A binder for this site on the thioredoxin domain protein from Exiguobacterium has a mixed surface to cover. A tryptophan, a proline and an isoleucine offer nonpolar contact, but they sit among charged side chains and exposed stretches of loop backbone, which generally need polar partners once water is displaced.

Target sequence: MQPIHSSQQFDEATKDHGMVVFTTSWCPDCKRLDMYVDELVKDYPQFNWHVVDRDELPELSDAQEVRGIPSLLYYKDGVKQEHLHSANAKTEMQIRSFLDTIQA

Starting binder, a nanobody (VHH): QLQLVETGGGLVKPGGSLRLSCVVSGFTVSEYYMAWVRQAPGKELEWVSSIDQPVGFIYYEDSVKGRFTISTDNAKNTLYLQMSSLKPEDTAVYYCARLNIHNFEENYWGQGTQVTVSS

The predicted pose of the binder on its target:
């Protein structure tokens, strides 16, 4: 996944089928996601995968309504189309079900 | 009413040690995700260490691994951070926090304790 370190990089990442994962290093559910995220990237190549450290970009994350971690947000043409809330992103099955519903 | 009160900060020389304490009231420390978070002057918050006892998870930031140890005394409802081999880069205000990773509006913070590492 390509890291995002600025609002400019975020704007570029969200132009065309951007899948943005909001995460932190100290989150247990984020560590579980780290164990299989490379497989998700390989299995869903239709998305441009990016990651935001919520603690690095807190204002950006708040503006996107990220209230928990991890969260997966899908963008098209700079507009958020889908939002997987962290309470529903605890297992690989939950994340894959979300990704499978998205037409990219 | 929830309270988190940090103590144990102070001035220490490089290579020294301190133990920070966070006495918690209004909730049981062993039931929640507890953290030590620091902020150096003019810098962003940095998550130093955390412990989620129900899940059995402990986190350390890379720069403190092997030097800092997070622990609890559940009988005293107290969270600790044992800091050793302190460096000038560890200078910051250290906050005790109760975190909710699924709802950031339910995070609770102490007032902070100043740690200064200087010759």
């Amino acid at each position: 996944m390509q890291p995002i370190h600025s609002s400019q990089q975020f704007d570029e990442a969200t132009k065309d089928h951007g899948m943005v994962v909001f995460t932190t290093s100290w989150c247990p559910d984020c560590k579980r996601l780290d164990m299989y995220v490379d497989e998700l990237v390989k299995d869903y190549p239709q998305f441009n995968w990016h990651v935001v450290d919520r603690d690095e970009l807190p204002e950006l994350s708040d503006a996107q309504e990220v209230r928990g971690i991890p969260s997966l947000l899908y963008y098209k043409d700079g507009v958020k189309q889908e939002h997987l809330h962290s309470a529903n992103a605890k297992t690989e099955m939950q994340i894959r079900s979300f990704l499978d519903t998205i037409q990219a | 009413q929830l309270q988190l009160v940090e103590t144990g900060g102070g001035l220490v020389k490089p290579g020294g040690s301190l133990r920070l304490s966070c006495v918690v009231s209004g909730f049981t420390v062993s039931e929640y995700y507890m953290a030590w978070v620091r902020q150096a002057p003019g810098k962003e918050l940095e998550w130093v260490s955390s412990i989620d006892q129900p899940v059995g998870f402990i986190y350390y930031e890379d720069s403190v691994k092997g030097r800092f140890t997070i622990s609890t005394d559940n009988a005293k409802n107290t969270l600790y951070l044992q800091m050793s081999s302190l460096k000038p880069e560890d200078t910051a205000v250290y906050y005790c926090a109760r975190l909710n990773i699924h709802n950031f509006e339910e995070n609770y913070w102490g007032q902070g304790t100043q740690v200064t590492v200087s010759s």

Numbering is sequential along each chain and follows no antibody scheme. Every structure and binding outcome here is computed, not measured. Each round makes one or more swaps in the template, meaning the best design so far. At the start, the binder's CDR1, CDR2 and CDR3 loops and its framework Trp47 all meet target Trp26, while CDR3 also reaches the target loops around Arg67 and Ser86.

Round 1. Binder Tyr59, in CDR2, hydrogen-bonds to target Ser25 and rests against Ser25 and Trp26. Is the Y59L variant worth synthesizing for tighter binding?

Result: No, it is predicted to bind worse. No reliable pose emerges, so the leucine's contacts are unknown. A branched side chain may be a poor substitute for a flat ring beside the target's tryptophan. The starting design remains the template.

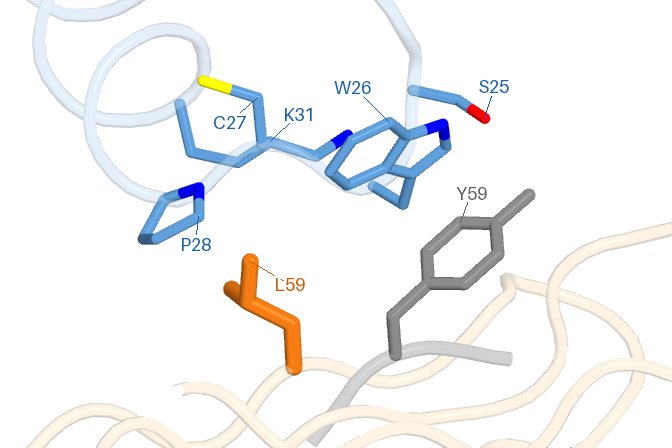
Y59L is shown with the old side chain in gray, the new one in orange, and target residues including Ser25 and Trp26 in blue. In every panel, a dashed line is a polar contact in that particular model; some don't hold up in repeat predictions, and the text doesn't count them.

Round 2. In CDR3, binder Phe104 lies against target Arg54, Arg67, Gly68 and Ile69, and its backbone hydrogen-bonds to that of Arg67. With Y59N/F104V, which also replaces the tyrosine beside target Ser25 and Trp26, is binding tightened or loosened?

Result: Greatly loosened, by the look of the prediction, and the binder cannot be placed with confidence. Both aromatic rings give way to smaller groups, probably at a cost in packing, but the blame cannot be divided.

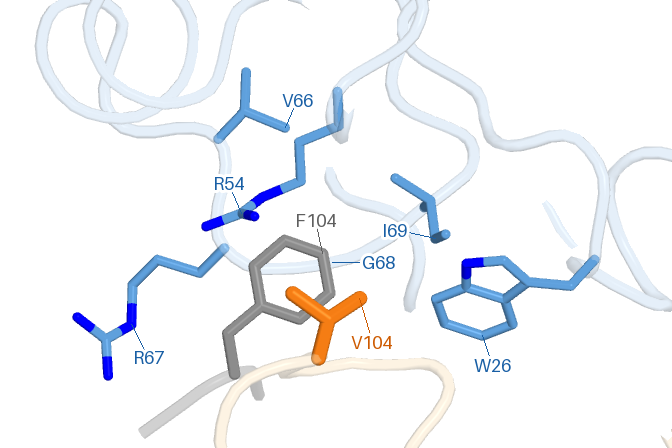
The F104V swap is shown with target Arg54, Arg67, Gly68 and Ile69.

Round 3. Binder Phe57, in CDR2, touches target Trp26, Pro28 and Lys31. What does F57M do to the strength of the complex?

Result: It weakens the modelled complex and leaves its geometry uncertain. Methionine is nonpolar too, which suggests that the ring's flatness and rigidity matter here.

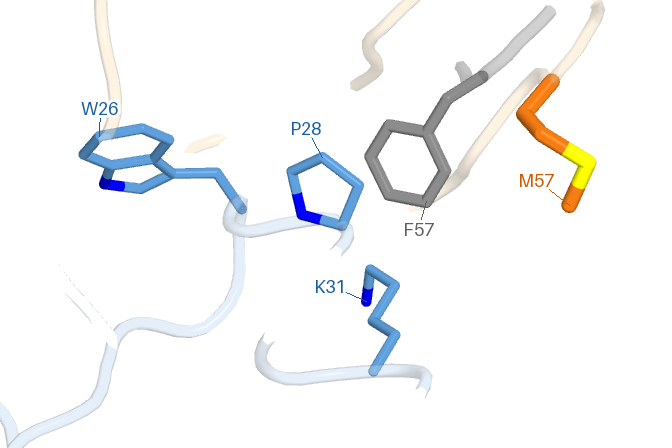
F57M appears beside target Trp26, Pro28 and Lys31.

Round 4. Binder His102, in CDR3, hydrogen-bonds to target Asp29 and Ser86 and sits against Ser86, Ala87 and Lys90. Does Y59I/H102L, replacing both this histidine and the tyrosine next to target Ser25 and Trp26, damage binding?

Result: It does; predicted binding suffers badly. There is no dependable structure to inspect. Leucine's side chain cannot make histidine's hydrogen bonds and isoleucine has no ring, so either swap or both could be responsible.

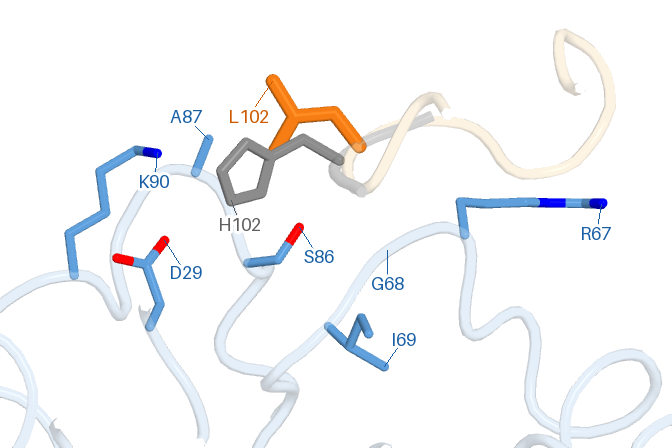
The H102L swap is drawn with target Asp29, Ser86, Ala87 and Lys90.

Round 5. Binder Tyr33, in CDR1, leans on target Trp26 and Pro28 and hydrogen-bonds to the Trp26 backbone. Would Y33R/F104V, which also takes the ring away from the target's Arg67 loop, bind any differently from the template?

Result: Yes, it is expected to bind far more weakly, with no settled pose. F104V has now appeared in both this pair and an earlier poor one, which makes it a suspect, though arginine's charge may also be unwelcome by target Pro28.

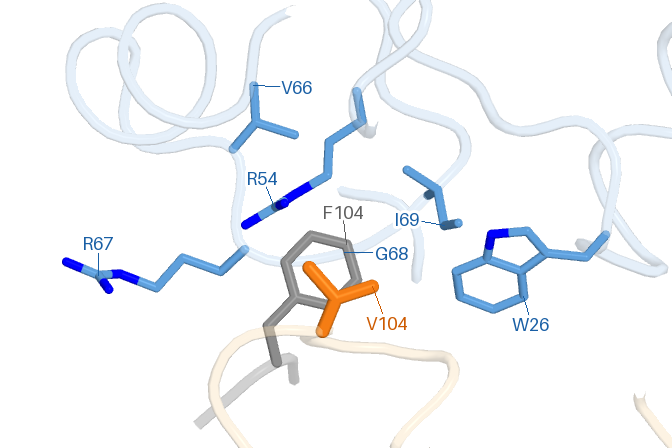
F104V is laid onto the template's pose, near target Arg54, Arg67 and Ile69.

Round 6. If the binder carried Y59H, changing the ring that meets target Ser25 and Trp26, would its binding get stronger?

Result: No, it is predicted to weaken instead. The new contacts cannot be read reliably. Histidine is aromatic and can hydrogen-bond, but its smaller, more polar ring may cover this patch less well.

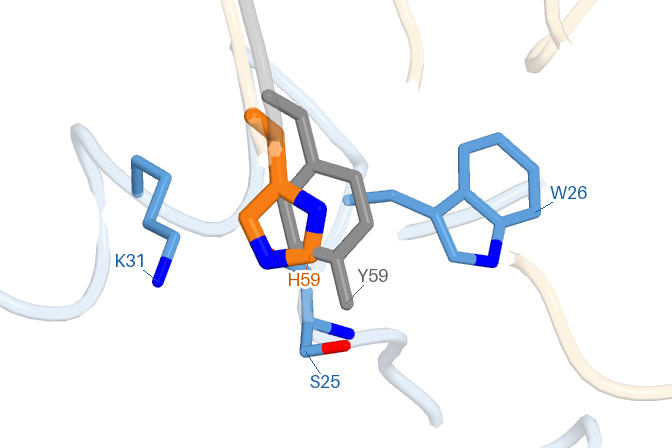
Y59H is shown with target Ser25, Trp26 and Lys31.

Round 7. Binder Phe104 has target Arg54 and Arg67 among its neighbors, along with Gly68 and Ile69. Is F104E worth making if tighter binding is the goal?

Result: No, its computed binding is far worse, and no trustworthy pose is found. Nearby arginines do not guarantee a useful salt bridge. Their flat ends and hydrocarbon stems can also support a ring, which may be their role here.

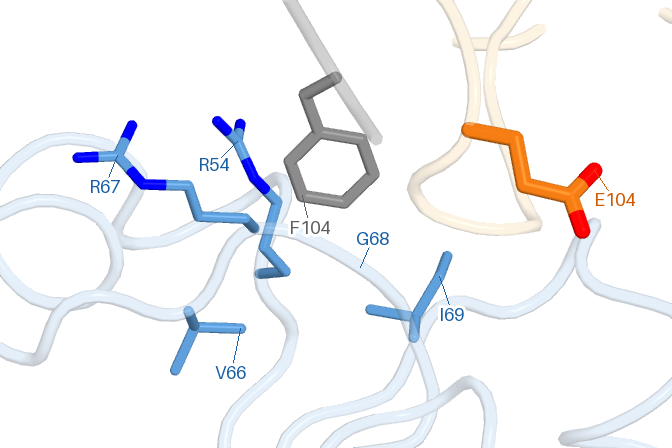
F104E is superimposed on the template's pose, with target Arg54, Arg67 and Ile69.

Round 8. Binder His102 bonds to target Asp29 and Ser86, while binder Phe104 pairs with the backbone of target Arg67. With H102Y/F104P, is binding tightened or loosened?

Result: Sharply loosened, according to the prediction, with the binder's position unresolved. Proline has no backbone NH and restricts loop shape, while tyrosine is bulkier than histidine. This round cannot separate those effects.

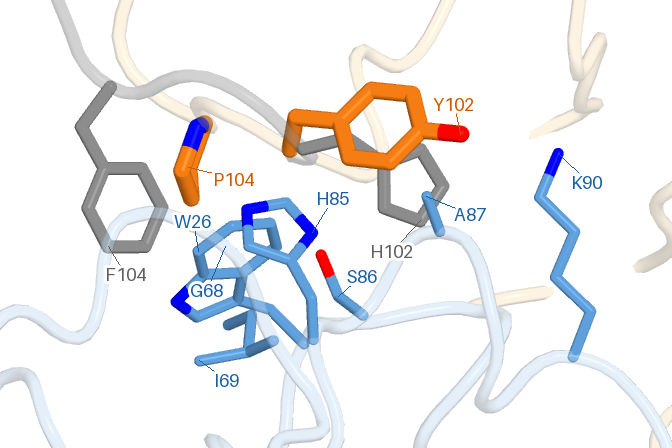
H102Y/F104P appears with target Gly68, Ile69, Ser86 and Lys90.

Round 9. Binder Tyr33 touches target Pro28 and both packs against and hydrogen-bonds to Trp26. What does Y33W do to the strength of the complex?

Result: It weakens the predicted complex greatly. Without a credible pose the cause is conjecture, but tryptophan is wider and lacks the hydroxyl, so it may lose both the fit and the bond.

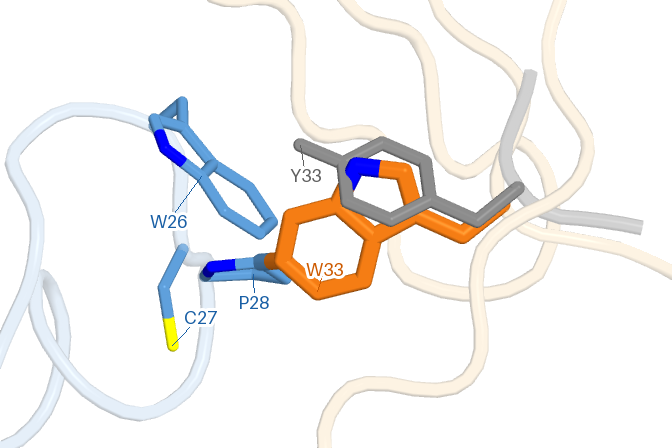
Y33W is drawn beside target Trp26, Cys27 and Pro28.

Round 10. Does F104Q, which puts a neutral amide where the binder's ring meets target Arg54 and the Arg67 loop, damage binding?

Result: It does; modelled binding suffers heavily, and the arrangement of the partners is uncertain. Since glutamine and glutamate both fare so poorly, loss of the nonpolar ring is a likelier explanation than charge alone.

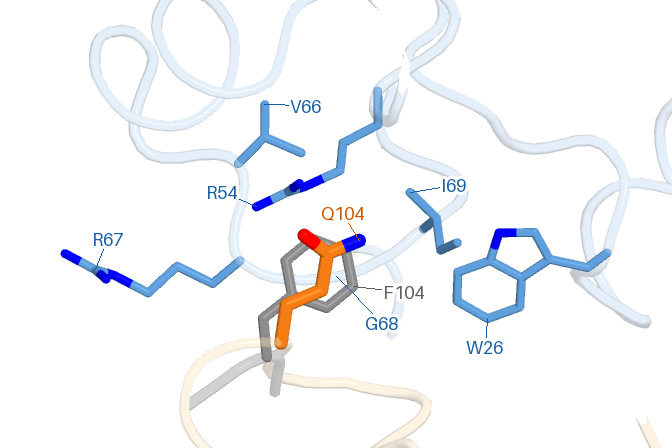
F104Q is overlaid on the template's pose, among target Arg54, Arg67, Gly68 and Ile69.

Round 11. Binder Ile101, in CDR3, contacts target Trp26 and Asp29 and hydrogen-bonds backbone to backbone with Ile69. Would I101E bind any differently from the template?

Result: No, essentially no differently in the prediction. Glu101 keeps the backbone pairing, packs against target Trp26 and Ile69, and hydrogen-bonds to the Asp29 backbone. It also brings its negative charge close to that of Asp29, which may cancel any gain. The swap is not carried forward.

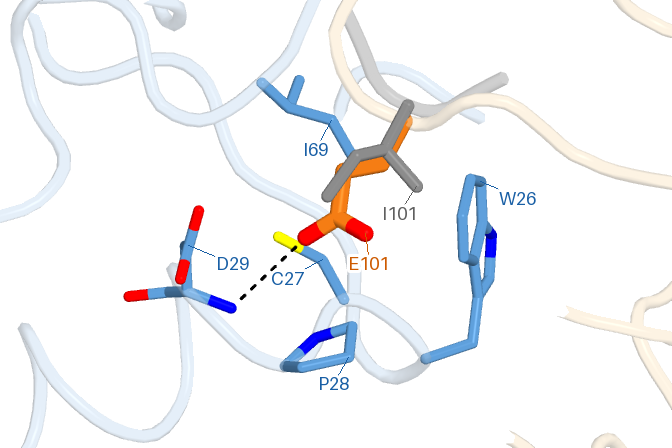
I101E is shown with target Trp26, Asp29 and Ile69.

Round 12. Binder Phe104 engages the target's Arg67 loop through both ring and backbone. If the binder carried F104P alone, would binding get stronger?

Result: No, it is expected to become much weaker, and no clear pose is obtained. Proline removes the aromatic surface and may disrupt the backbone pairing. It suffices for a large loss, so the effect of H102Y in round 8 stays unknown.

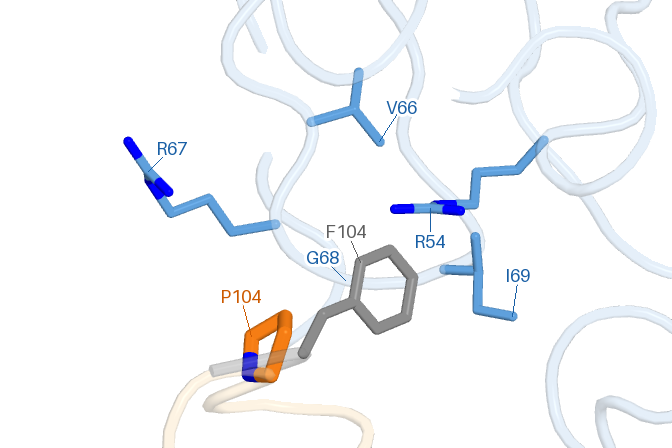
F104P is placed on the template's pose, beside target Arg54, Arg67 and Gly68.

Round 13. F104W offers a larger ring in place of the one touching target Arg54, Arg67, Gly68 and Ile69. Is it worth synthesizing for tighter binding?

Result: No, it is predicted to bind worse. Trp104 retains those neighbors and the backbone bond, and even reaches target Val66, so the contacts do not explain the loss. The extra bulk may fit less comfortably.

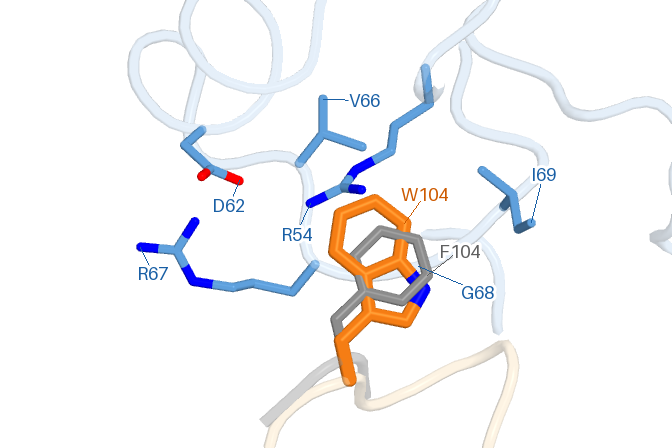
F104W appears with target Arg54, Val66, Arg67 and Ile69.

Round 14. In CDR2, binder Val55 makes no consistent contact with the target, while binder Phe57 rests on target Trp26, Pro28 and Lys31. With V55I/F57Y, is binding tightened or loosened?

Result: Tightened, by the look of the model. Ile55 reaches target Pro28, and Tyr57 hydrogen-bonds to the target's Trp26 backbone while staying against Pro28 and Lys31. The added nonpolar reach, the hydroxyl or both may help, as neither swap is tested alone. This variant becomes the template.

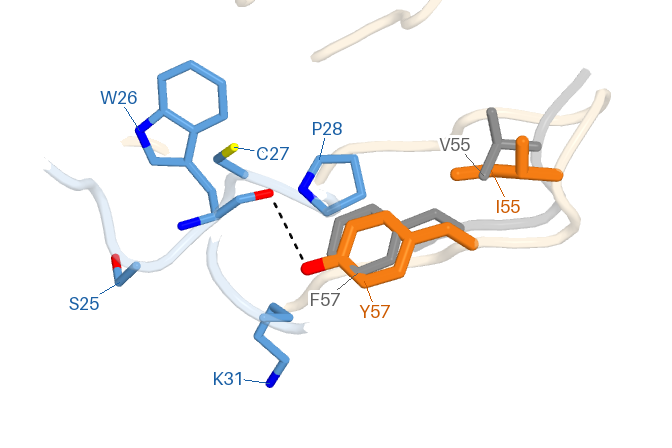
V55I/F57Y is drawn with target Trp26, Pro28 and Lys31.

Round 15. Binder Ser50, in CDR2, only grazes target Trp26, and binder Tyr57 bonds to that residue's backbone and touches target Pro28 and Lys31. What does S50K/Y57F do to the strength of the complex?

Result: It severely weakens the computed complex, leaving no reliable pose. The starting design accommodates Phe57, so suspicion falls on a long, charged lysine crowding target Trp26, although the lost hydroxyl may contribute. The template keeps Ser50 and Tyr57.

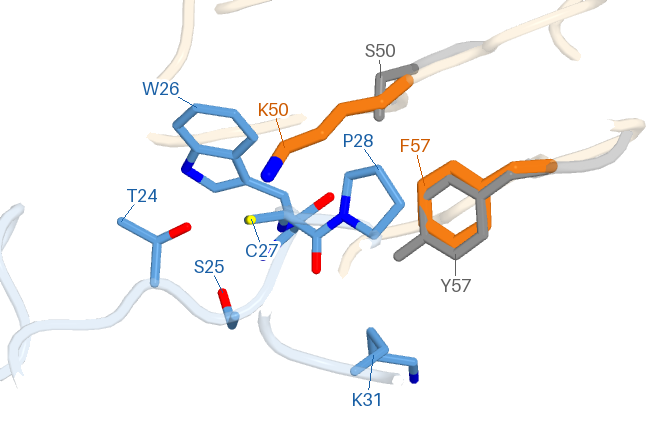
S50K/Y57F is laid onto the template's pose, near target Ser25, Trp26, Pro28 and Lys31.

Round 16. In the current template, binder Ile101 touches target Trp26, Pro28 and Asp29 and pairs with the Ile69 backbone. Does I101Y damage binding?

Result: It doesn't; predicted binding improves greatly. Tyr101 preserves those contacts and adds packing against target Cys27 and Ile69. Next door, binder His102 gains packing with target Asp29 and a hydrogen bond from its own backbone to Ser86, while losing touch with Ala87. The ring probably fills the space between the target's Trp26 and Ile69 loops more fully. I101Y joins V55I/F57Y in the template.

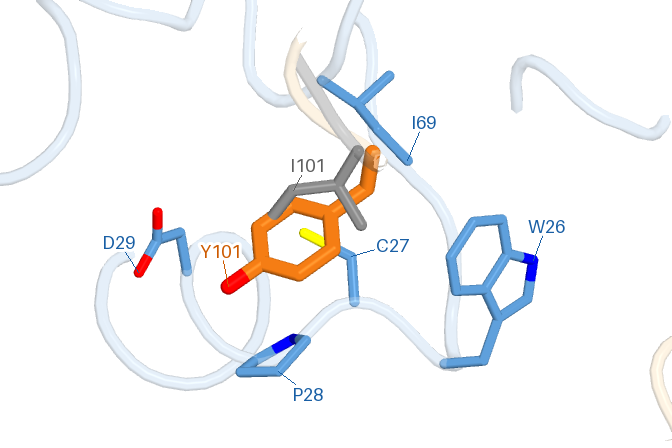
I101Y is shown among target Trp26, Cys27, Pro28, Asp29 and Ile69.

Round 17. Binder Ile55 rests on target Pro28, while binder His102 hydrogen-bonds to target Asp29 and Ser86 and lies against Lys90. Would I55L/H102R bind any differently from the template?

Result: Yes, far more weakly in the model. Arg102 forms a salt bridge with target Asp29 but approaches the positive charges of Arg32 and Lys90, and only its backbone still bonds to Ser86. Leu55 merely brushes target Pro28 and Arg32. Elsewhere, binder Tyr57 loses its hold on target Trp26 and binder Trp47 parts from target Asp55, though binder Tyr59 gains contact with target Lys31. Repulsion and poorer packing may together outweigh the salt bridge. Neither swap is kept.

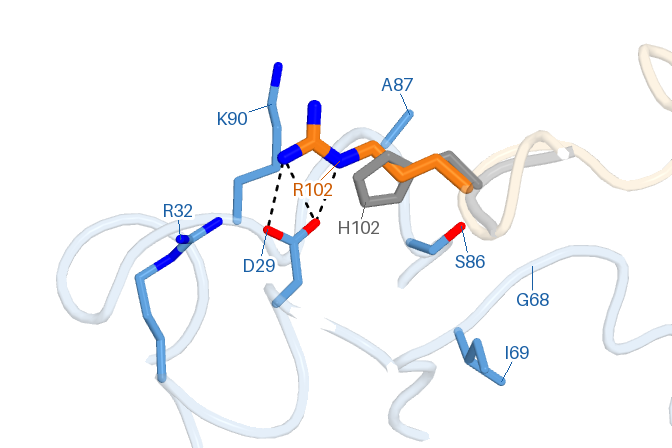
The H102R swap appears with target Asp29, Arg32, Ser86 and Lys90.

Round 18. Binder Tyr59 still hydrogen-bonds to target Ser25 and lies against Ser25 and Trp26. If the binder carried Y59F, would binding get stronger?

Result: No, it is predicted to stay about the same. Phe59 keeps the packing without the hydrogen bond. Set beside the leucine and histidine results, this suggests that the six-membered ring matters more than its hydroxyl. The template retains Tyr59.

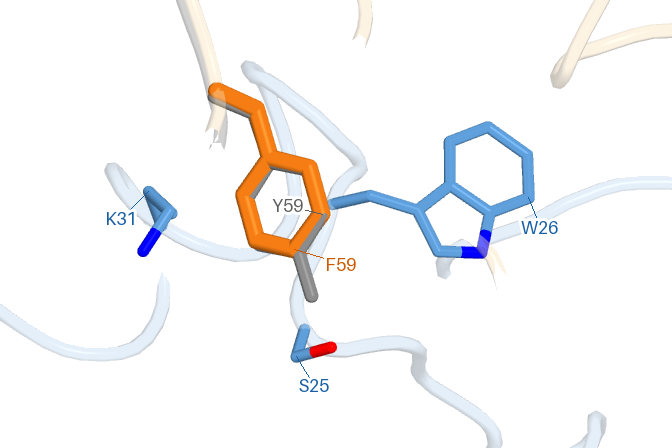
Y59F is drawn beside target Ser25, Trp26 and Lys31.

Round 19. Binder Tyr33 and Tyr59 both touch target Trp26, and hydrogen-bond to its backbone and to target Ser25, respectively. Is Y33S/Y59L worth making for tighter binding?

Result: No, it is expected to bind far worse, and its contacts cannot be assigned. Y59L alone is unfavorable in the starting design, and serine probably strips more cover from target Trp26, though its share is not isolated. The template stands.

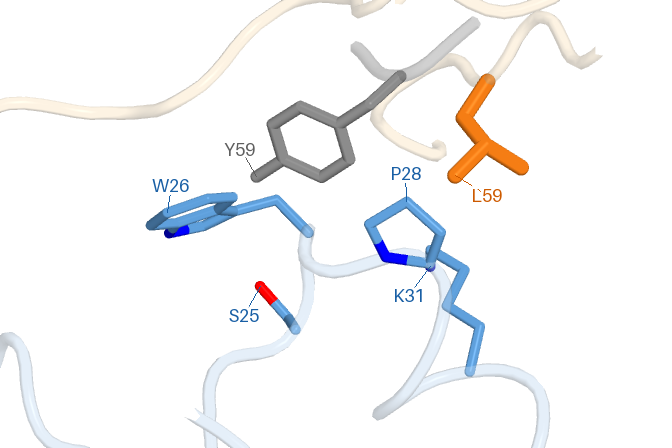
The Y59L swap is shown with target Ser25, Trp26, Pro28 and Lys31.

The best design overall is V55I/F57Y/I101Y. It is predicted to bind far better than the starting nanobody, with a confidently modelled interface.

Final sequence: QLQLVETGGGLVKPGGSLRLSCVVSGFTVSEYYMAWVRQAPGKELEWVSSIDQPIGYIYYEDSVKGRFTISTDNAKNTLYLQMSSLKPEDTAVYYCARLNYHNFEENYWGQGTQVTVSS

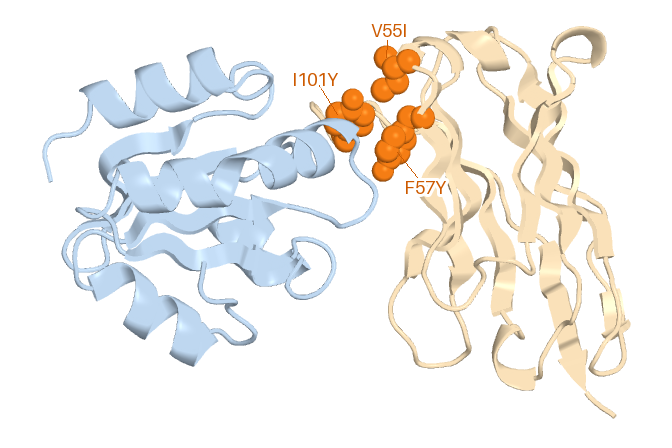
The whole final complex is shown with the target in pale blue, the binder in pale orange, and the side chains that differ from the start as orange spheres.

What, then, does this target want from a binder? The predictions favor aromatic cover around target Trp26 and Pro28. On the binder, that means tyrosine at 33, tyrosine or phenylalanine at 59, and Tyr57 together with Ile55, alongside the unvaried Trp47 and Leu99. Tyrosine at 101 gives the clearest gain from a single swap, spanning from that patch to target Ile69. In the same loop, the predictions favor histidine at 102, bonded to target Asp29 and Ser86, and phenylalanine at 104, with the binder backbone at 101 and 104 paired to target Ile69 and Arg67.

They argue against polar residues or proline at binder position 104, tryptophan at 33 or 104, methionine at 57, and leucine or histidine at 59. Lysine at 50 and arginine at 33 or 102 also look risky, though each appears only alongside another swap. No variant with an added charge improves predicted binding, even with an opposite charge nearby. The models favor well-fitted rings that leave the backbone hydrogen bonds intact.